The target is prefoldin subunit alpha from a Candidatus Aenigmatarchaeota archaeon.

Target sequence: MADKKELQEKALAYRILESRLEPMSKQRDLLLQRMAEIESTLESINELRRNKDEVLFPLGSTAYTFGKITSNKMIVEIGAGVALEKTPEEAAKILEERKNEVEDVIRKIQDQMVETANRLEILAPELESMVEGHENLEGG

Starting antibody Fv, numbered sequentially along each chain: VH: EVQLVESGGGLVKPGGSLKLSCAASGFFFSFYYMSWVRQTPEKRLEWVAMIRSYDSSTYYPDSVKGRFTISRDNAKNTLYLQMSSLRSEDTAMYYCARGRHLYLFGYWGQGTLVTVSA VL: DIQMTQSPASQSASLGESVTITCLASQTILNQVAWYQQKPGKSPQLLIYAATKKGDGVPSRFSGSGSGTKFSFKISSLQAEDFVSYYCQQSASSPYTFGGGTKLEIK

Structure prediction before any mutation:
Amino acid sequence: MADKKELQEKALAYRILESRLEPMSKQRDLLLQRMAEIESTLESINELRRNKDEVLFPLGSTAYTFGKITSNKMIVEIGAGVALEKTPEEAAKILEERKNEVEDVIRKIQDQMVETANRLEILAPELESMVEGHENLEGG
Amino acid sequence: EVQLVESGGGLVKPGGSLKLSCAASGFFFSFYYMSWVRQTPEKRLEWVAMIRSYDSSTYYPDSVKGRFTISRDNAKNTLYLQMSSLRSEDTAMYYCARGRHLYLFGYWGQGTLVTVSA
Amino acid sequence: DIQMTQSPASQSASLGESVTITCLASQTILNQVAWYQQKPGKSPQLLIYAATKKGDGVPSRFSGSGSGTKFSFKISSLQAEDFVSYYCQQSASSPYTFGGGTKLEIK
């Protein structure tokens, strides 16, 4: 009888911890996507610095035009609808700083996910050993 | 201890359908993410579907999205893969895999062969 | 999609030697890499996850390293049973992709 209450408490703890992982995973995935976007933008900045010929500009979803870069300045959004004119070097520095900030957040989320997952790895075998026969957490 | 046994493979014509099953034992099935991973004749490994433990969310690569459906019956400890509109490139050994939050494919079954040819 | 470029595709080595297999990710995946062993006629088995962590019962001669985009898998002091195939896999972003594999052959 005491074991039944302990089983119920551990089962609840397991469900709570598991439910926290999905939001963290979604947040991490979004930030990984933002990292990839920043990296692609940095490569484009470096490519524009090396390439002085025509480049393709999108007009819409299926159409492009050729154009030449006529300025050594770039427009960089800094948030809240504000954009600043920057040199390629200044723009790259801003993007590297954003990359580092995003990476730090991803590492923190990943640390939290690993900690939560480790607690689940401890709870799962404990719950399995406490359940006899056909009883389980979903319908036992 | 942990056992995953796939079944339902066979020969099917292009455009056909097939339903795979994976019987699980030796663990509490409902605690685990379950996946299907296939290995082509060229020995390349490709993930094809995952279903999570918590909310039973399903995930697919674009190559099978809309054609394959993963599902699970936690009361029967069984994982399913419903395949439709099969193509010759779907020919592979299909593995059932058990995972958790730290890794996706920790334990694998022995596989079931699916051959799609005229 | 994240591509995992695994090299070499095949490698010859002798018993007792060490070998290193590499995977390059097409974008950062931090430490979200797993390594699998596949013996002929058998399903893959997990050896390494999170780039460096060993799965249950994995011998100490197997190790993983790396972060970001470059990852390495090393077998120290090769045993006869180690001359099989190995795969890397990223778990950072769907679709979860594998490297092309490395077949390790005895000289």

Every structure and effect described here comes from a computed model, and none has been confirmed by experiment.

The first candidate makes the light-chain change A92I in CDR-L3. The starting design has no reliable docked position, so Ala92 has no known partners. The change is expected to enhance affinity greatly. Ile92 rests against the target's Arg28 and Leu32, and its backbone hydrogen-bonds to Arg28. The larger nonpolar side chain probably gives the loop an anchor that alanine is too short to provide. This design becomes the parent, the best so far, on which later candidates are built.

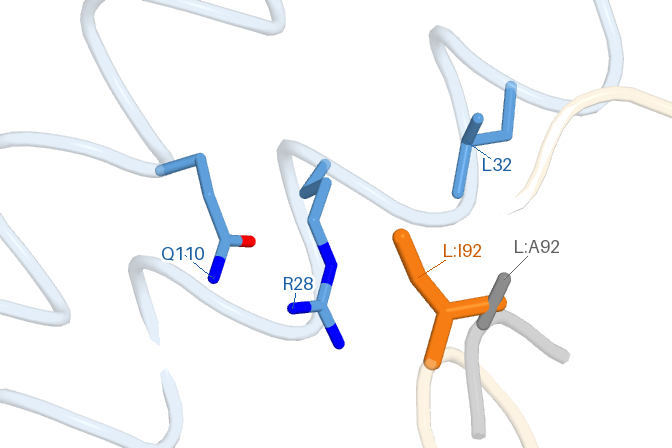
Light-chain A92I beside target Arg28, Leu32 and Gln110, with the old side chain gray, the new one orange and target residues blue. Throughout, dashed lines are the polar contacts of just the one model drawn; the text counts only contacts that most of the models share.

Heavy-chain R100D replaces a CDR-H3 arginine that forms a salt bridge with the target's Glu121. The candidate is a far poorer predicted binder and is dropped. The model no longer places the antibody with confidence, likely because the charge reversal turns attraction to Glu121 into repulsion.

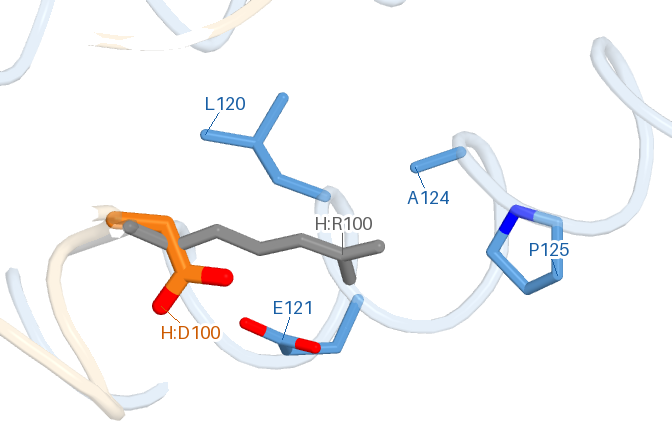
Heavy-chain R100D, overlaid on the parent's pose, near target Leu120, Glu121, Ala124 and Pro125.

In CDR-L1, light-chain L30I alters a leucine lying against the target's Ile106 and Gln110. It scores level with the parent, so leucine stays. Ile30 touches Ile106 and Arg107, and the two isomers seem to cover this patch about equally well.

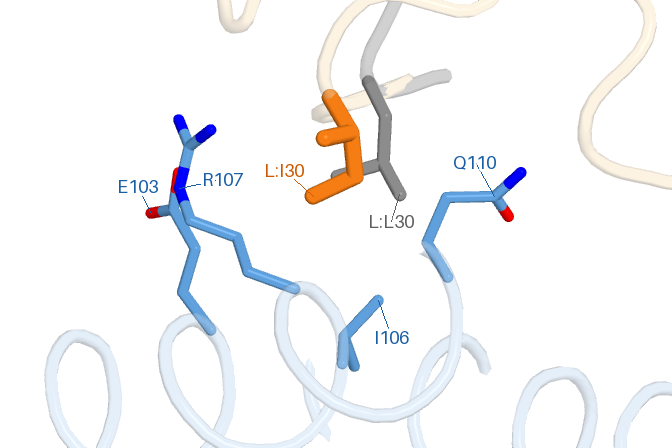
Light-chain L30I with target Glu103, Ile106, Arg107 and Gln110.

The next candidate pairs light-chain Q32L and I92T. Gln32 leans on the target's Gln110, while Ile92 holds Arg28 and Leu32. It scores far below the parent and is discarded, having lost any dependable binding position. A smaller, more polar threonine may weaken the anchor at 92, and leucine cannot hydrogen-bond as glutamine can, but the two effects cannot be separated.

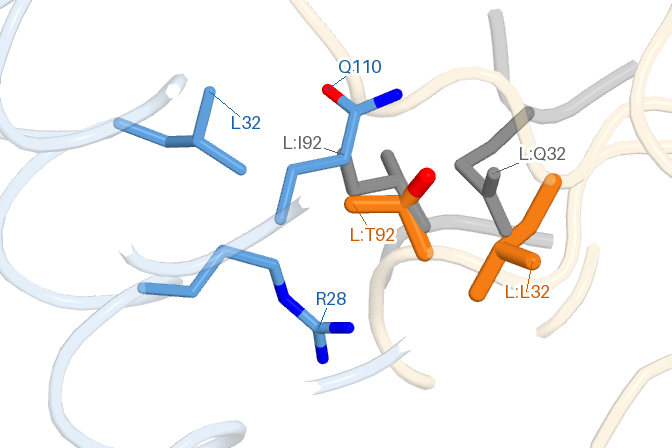
Light-chain I92T and Q32L with target Arg28, Leu32 and Gln110.

Heavy-chain F27L, in CDR-H1, swaps a phenylalanine that only grazes the target's Glu128. Predicted affinity is essentially unchanged, and the parent stands. Leu27 meets Glu132 instead, suggesting a peripheral position where the ring contributes little.

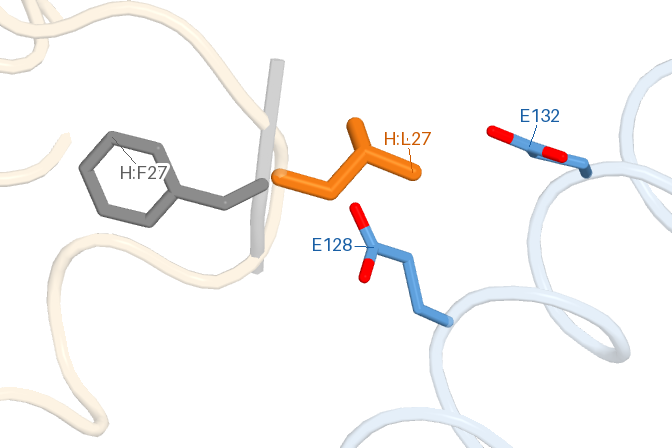
Heavy-chain F27L near target Glu128 and Glu132.

Heavy-chain R100D returns alongside light-chain V33L. Arg100 pairs with the target's Glu121, and Val33 has no consistent target contact. The combination is expected to reduce affinity sharply and is not kept. Docking again becomes uncertain. R100D did as much alone, so little can be learned about Leu33.

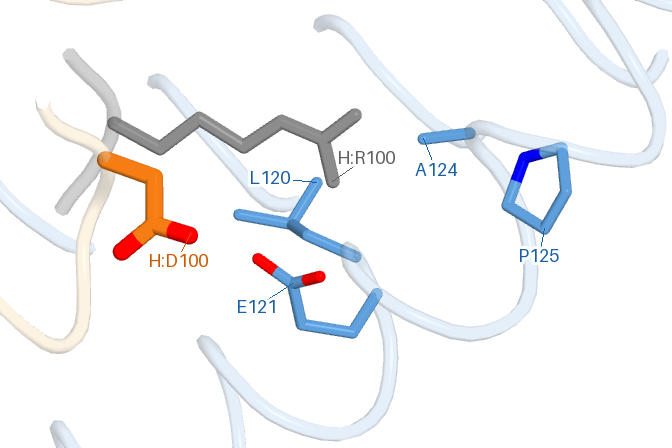
Heavy-chain R100D with target Leu120, Glu121, Ala124 and Pro125.

With heavy-chain F28K, lysine replaces a CDR-H1 ring that covers the target's Leu127, Glu128 and Val131. This is a poorer predicted binder, so Phe28 remains. Lys28 touches only Glu128, without forming a salt bridge. Although heavy-chain Phe31 and light-chain Leu30 pick up contacts, leaving the nonpolar Leu127 and Val131 probably costs more.

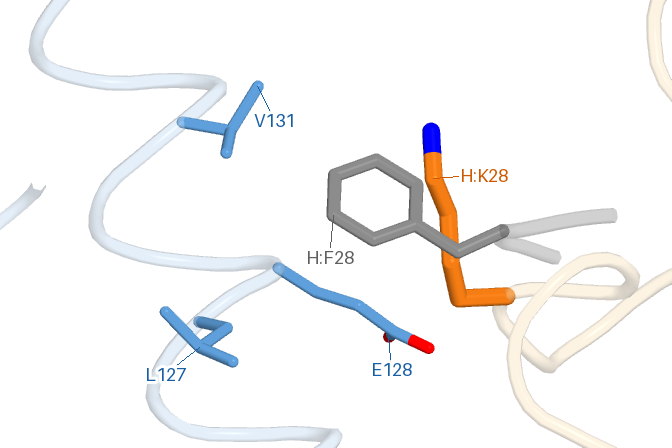
Heavy-chain F28K against target Leu127, Glu128 and Val131.

Another candidate combines heavy-chain Y32W and R100Y. Tyr32 hydrogen-bonds to the target's Glu128, and Arg100 bridges to Glu121. It scores well below the parent, which carries on unchanged. No trustworthy complex emerges. Both changes disturb partners of target glutamates, and either or both could be responsible.

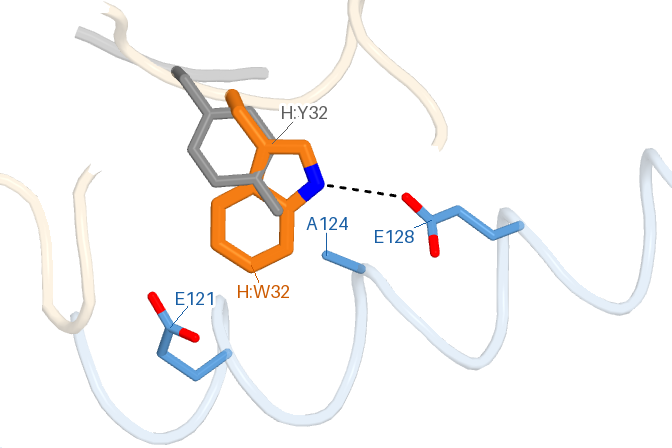
Heavy-chain Y32W with target Glu121, Ala124 and Glu128.

Light-chain L30Y puts tyrosine where leucine contacts the target's Ile106 and Gln110. The change is expected to reduce affinity greatly and is set aside. Tyr30 keeps Gln110 but leaves Ile106. Across the interface, heavy-chain Phe28 loses Leu127 and Glu128, while heavy-chain Tyr32 settles against Glu128. The polar hydroxyl may be hard to accommodate here, nudging the whole antibody.

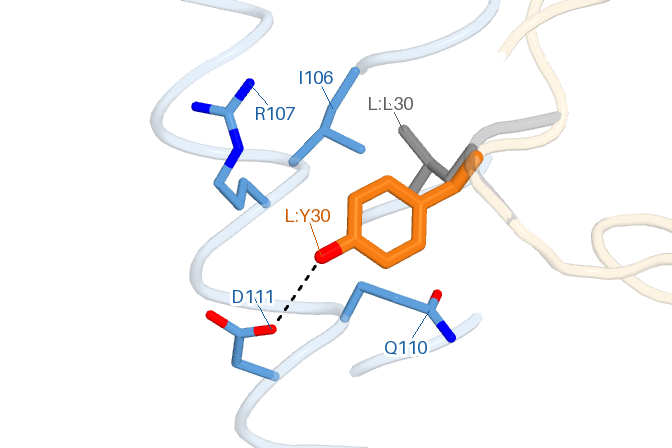
Light-chain L30Y among target Ile106, Arg107, Gln110 and Asp111.

Heavy-chain L102F enlarges a CDR-H3 residue that sits on the target's Ala117 and Glu121. The candidate roughly ties with the parent and is not adopted. Phe102 also reaches Asn118, but heavy-chain Phe28 loses Leu127, heavy-chain Phe31 loses its backbone bond to Tyr14, and light-chain Gln32 slips off Gln110. The local gain and distant losses may cancel.

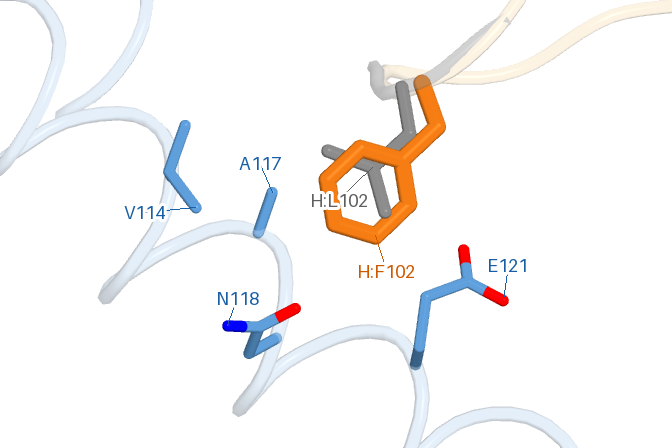
Heavy-chain L102F with target Val114, Ala117, Asn118 and Glu121.

Heavy-chain Y54M and G99D arrive together. Tyr54, in CDR-H2, lies across the target's Arg15, Glu18 and Ser19, whereas Gly99, in CDR-H3, makes no regular contact. The pair is expected to enhance affinity, and both changes enter the parent. The antibody shifts: Met54 nestles against Tyr14, Arg15 and Glu18, with a backbone hydrogen bond to Glu18, and Asp99 just brushes Glu121. Heavy-chain Tyr33 gains a hydrogen bond to Glu18 and Tyr32 reaches Ala124, although some contacts go, including Arg100's salt bridge. Flexible methionine may allow a closer fit, or aspartate may reshape its loop, but neither is tested alone.

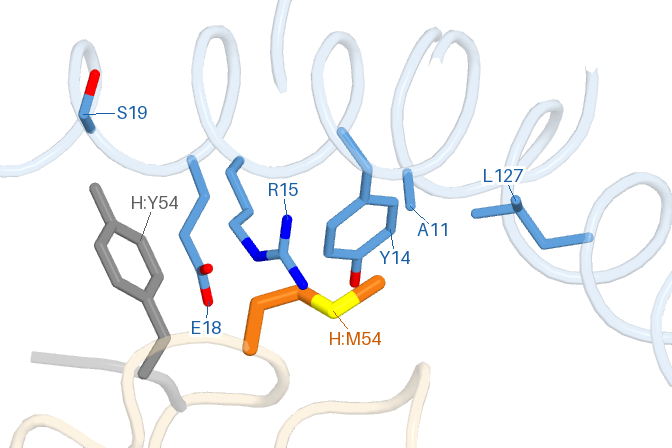
Heavy-chain Y54M near target Tyr14, Arg15, Glu18 and Ser19.

The following candidate carries heavy-chain S53F and H101W. Ser53 hydrogen-bonds to the target's Tyr14 and Glu18, and His101 bonds to Tyr14 and Glu121 while touching Ala117 and Leu120. Predicted affinity holds steady, and neither change is retained. Phe53 lies against Tyr14, Arg15 and Glu18. Trp101 keeps the bond to Tyr14 and extends to Leu21 and Ala124, and Arg100's salt bridge returns. The added surface seems to be offset by lost hydrogen bonds, including those of heavy-chain Phe28 and Arg52.

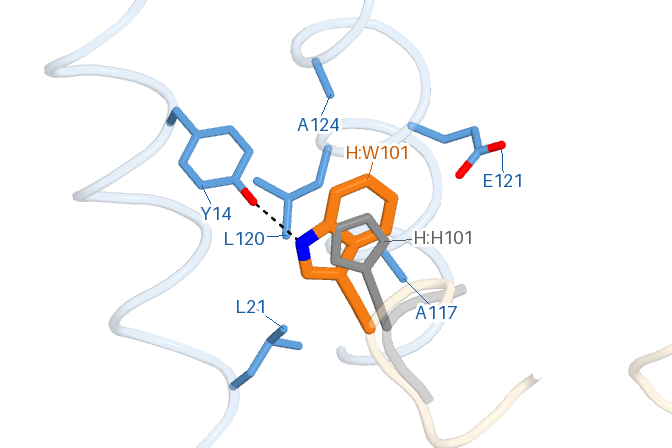
Heavy-chain H101W among target Tyr14, Leu21, Leu120, Glu121 and Ala124.

Heavy-chain F28L revisits the phenylalanine that now touches the target's Glu128 and Val131 and bonds to Glu128 through its backbone. It scores on a par with the parent, so Phe28 stays. Leu28 preserves these contacts and adds Leu127, while heavy-chain Tyr33 loses its bond to Glu18. Taken with the lysine result, this suggests that nonpolar character matters more here than a ring.

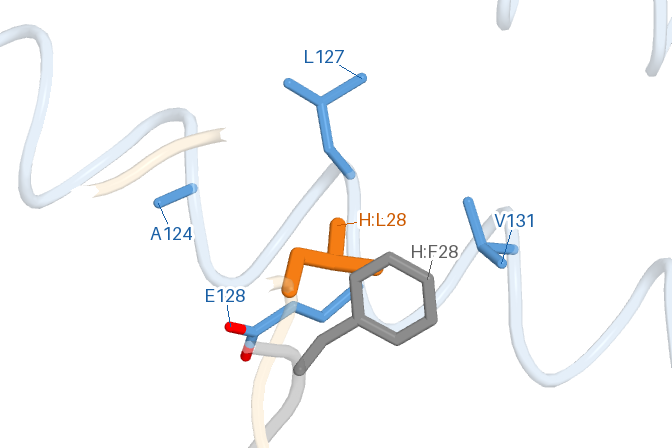
Heavy-chain F28L with target Ala124, Leu127, Glu128 and Val131.

Light-chain L30F changes a leucine that by now contacts the target's Glu103, Ile106, Arg107 and Gln110. The candidate is a better predicted binder and becomes the parent. Phe30 gives up Gln110 but reaches Met35, spanning two stretches of helix. On the heavy chain, Phe31 regains Tyr14, Arg52 moves from Glu18 toward Glu22, and Arg100 bonds to Asn118. The patch appears to welcome a large, wholly nonpolar side chain. Tyrosine differs only by a hydroxyl, though it was tried on an earlier parent, so that comparison is imperfect.

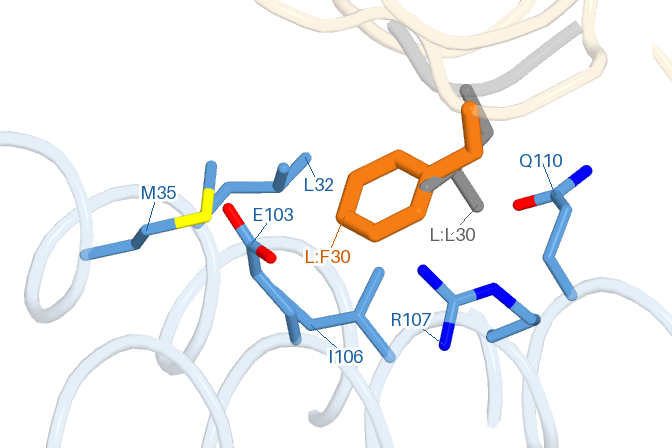
Light-chain L30F among target Leu32, Met35, Glu103, Ile106, Arg107 and Gln110.

Heavy-chain S30R lengthens a CDR-H1 serine that sits just within reach of the target's Arg15. It scores below the parent and is left behind. Arg30 touches Leu137 but brings its positive charge close to Arg15, a likely source of repulsion. Other contacts rearrange, with heavy-chain Tyr33 gaining a bond to Glu18 while Arg100 and His101 lose theirs to Asn118 and Glu18.

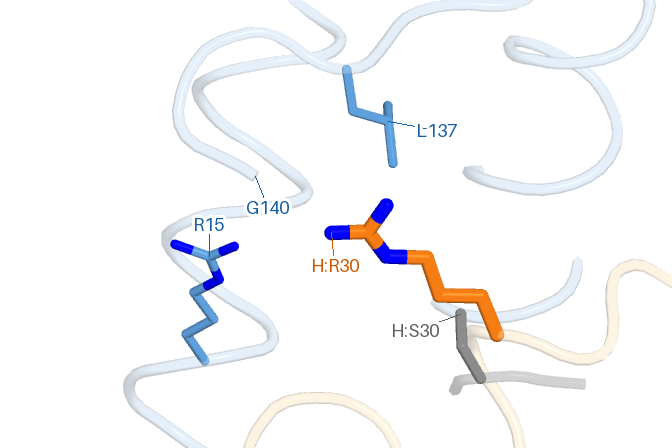
Heavy-chain S30R near target Arg15, Leu137 and Gly140.

In CDR-H2, heavy-chain S57I replaces a serine with no lasting target contact. Predicted affinity barely moves, and serine is kept. Ile57 finds no partner either, so its extra nonpolar surface presumably goes unused.

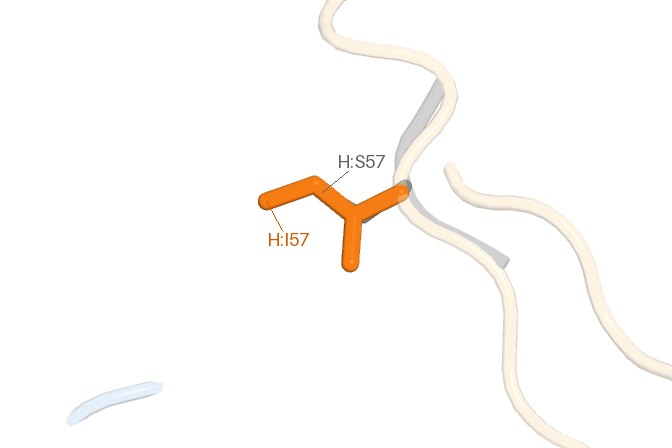
Heavy-chain S57I, with no target residue close enough to be drawn.

Heavy-chain Y32R exchanges a tyrosine resting on the target's Ala124. The candidate scores about the same as the parent and is not carried forward. Arg32 forms salt bridges with Glu121 and Glu128, yet these bring no net gain, and the contacts alone do not explain why. Exposed charges often give up as much in hydration as they gain by pairing.

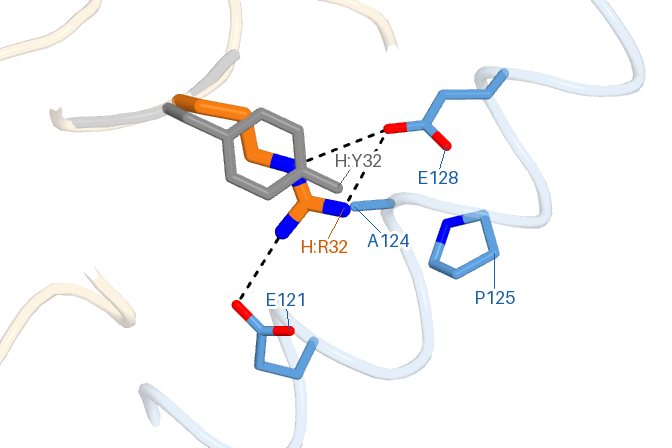
Heavy-chain Y32R with target Glu121, Ala124, Pro125 and Glu128.

The best design overall carries light-chain A92I and L30F with heavy-chain Y54M and G99D. It scores far above the start and has a confidently predicted interface.

Final sequence: VH: EVQLVESGGGLVKPGGSLKLSCAASGFFFSFYYMSWVRQTPEKRLEWVAMIRSMDSSTYYPDSVKGRFTISRDNAKNTLYLQMSSLRSEDTAMYYCARDRHLYLFGYWGQGTLVTVSA VL: DIQMTQSPASQSASLGESVTITCLASQTIFNQVAWYQQKPGKSPQLLIYAATKKGDGVPSRFSGSGSGTKFSFKISSLQAEDFVSYYCQQSISSPYTFGGGTKLEIK

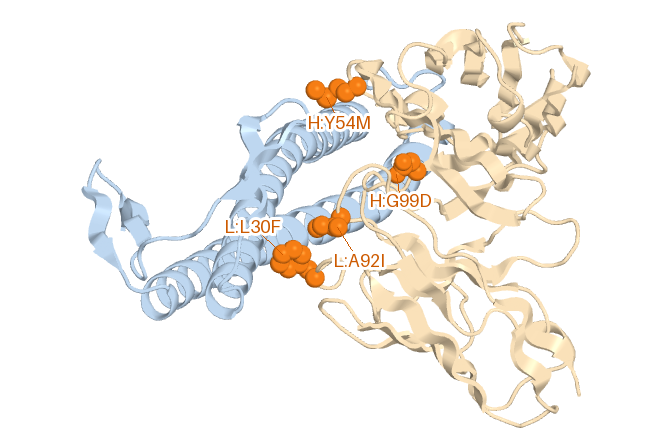
The final complex, with the target pale blue, the antibody pale orange and side chains that differ from the start shown as orange spheres.

On this helical surface, the predictions favor nonpolar anchors surrounding a polar center. The clearest anchors are light-chain Ile92 on the target's Arg28 and Leu32, and light-chain Phe30 on Met35 and Ile106. Heavy-chain position 28 prefers phenylalanine or leucine near Val131, and position 102 accepts either over Ala117. Heavy-chain Phe31 covers Tyr14 and Arg15, and Met54, favored only as tested with Asp99, also meets Arg15.

Between the anchors, the model favors keeping heavy-chain Arg100, which in the final design again bridges to the target's Glu121. That design also has heavy-chain Ser53 and His101 bonding to Glu18, heavy-chain Arg52 and Tyr59 to Glu22, and light-chain Gln32 and Tyr49 to Gln110 and Asn118, respectively, though none of these is changed in isolation.

The predictions disfavor aspartate at heavy-chain 100, arginine at heavy-chain 30 beside the target's Arg15, lysine at heavy-chain 28 and tyrosine at light-chain 30. Extra salt bridges or bulk bring no automatic benefit, and the clearest predicted gains come from fitting a nonpolar side chain to a nonpolar patch within its reach.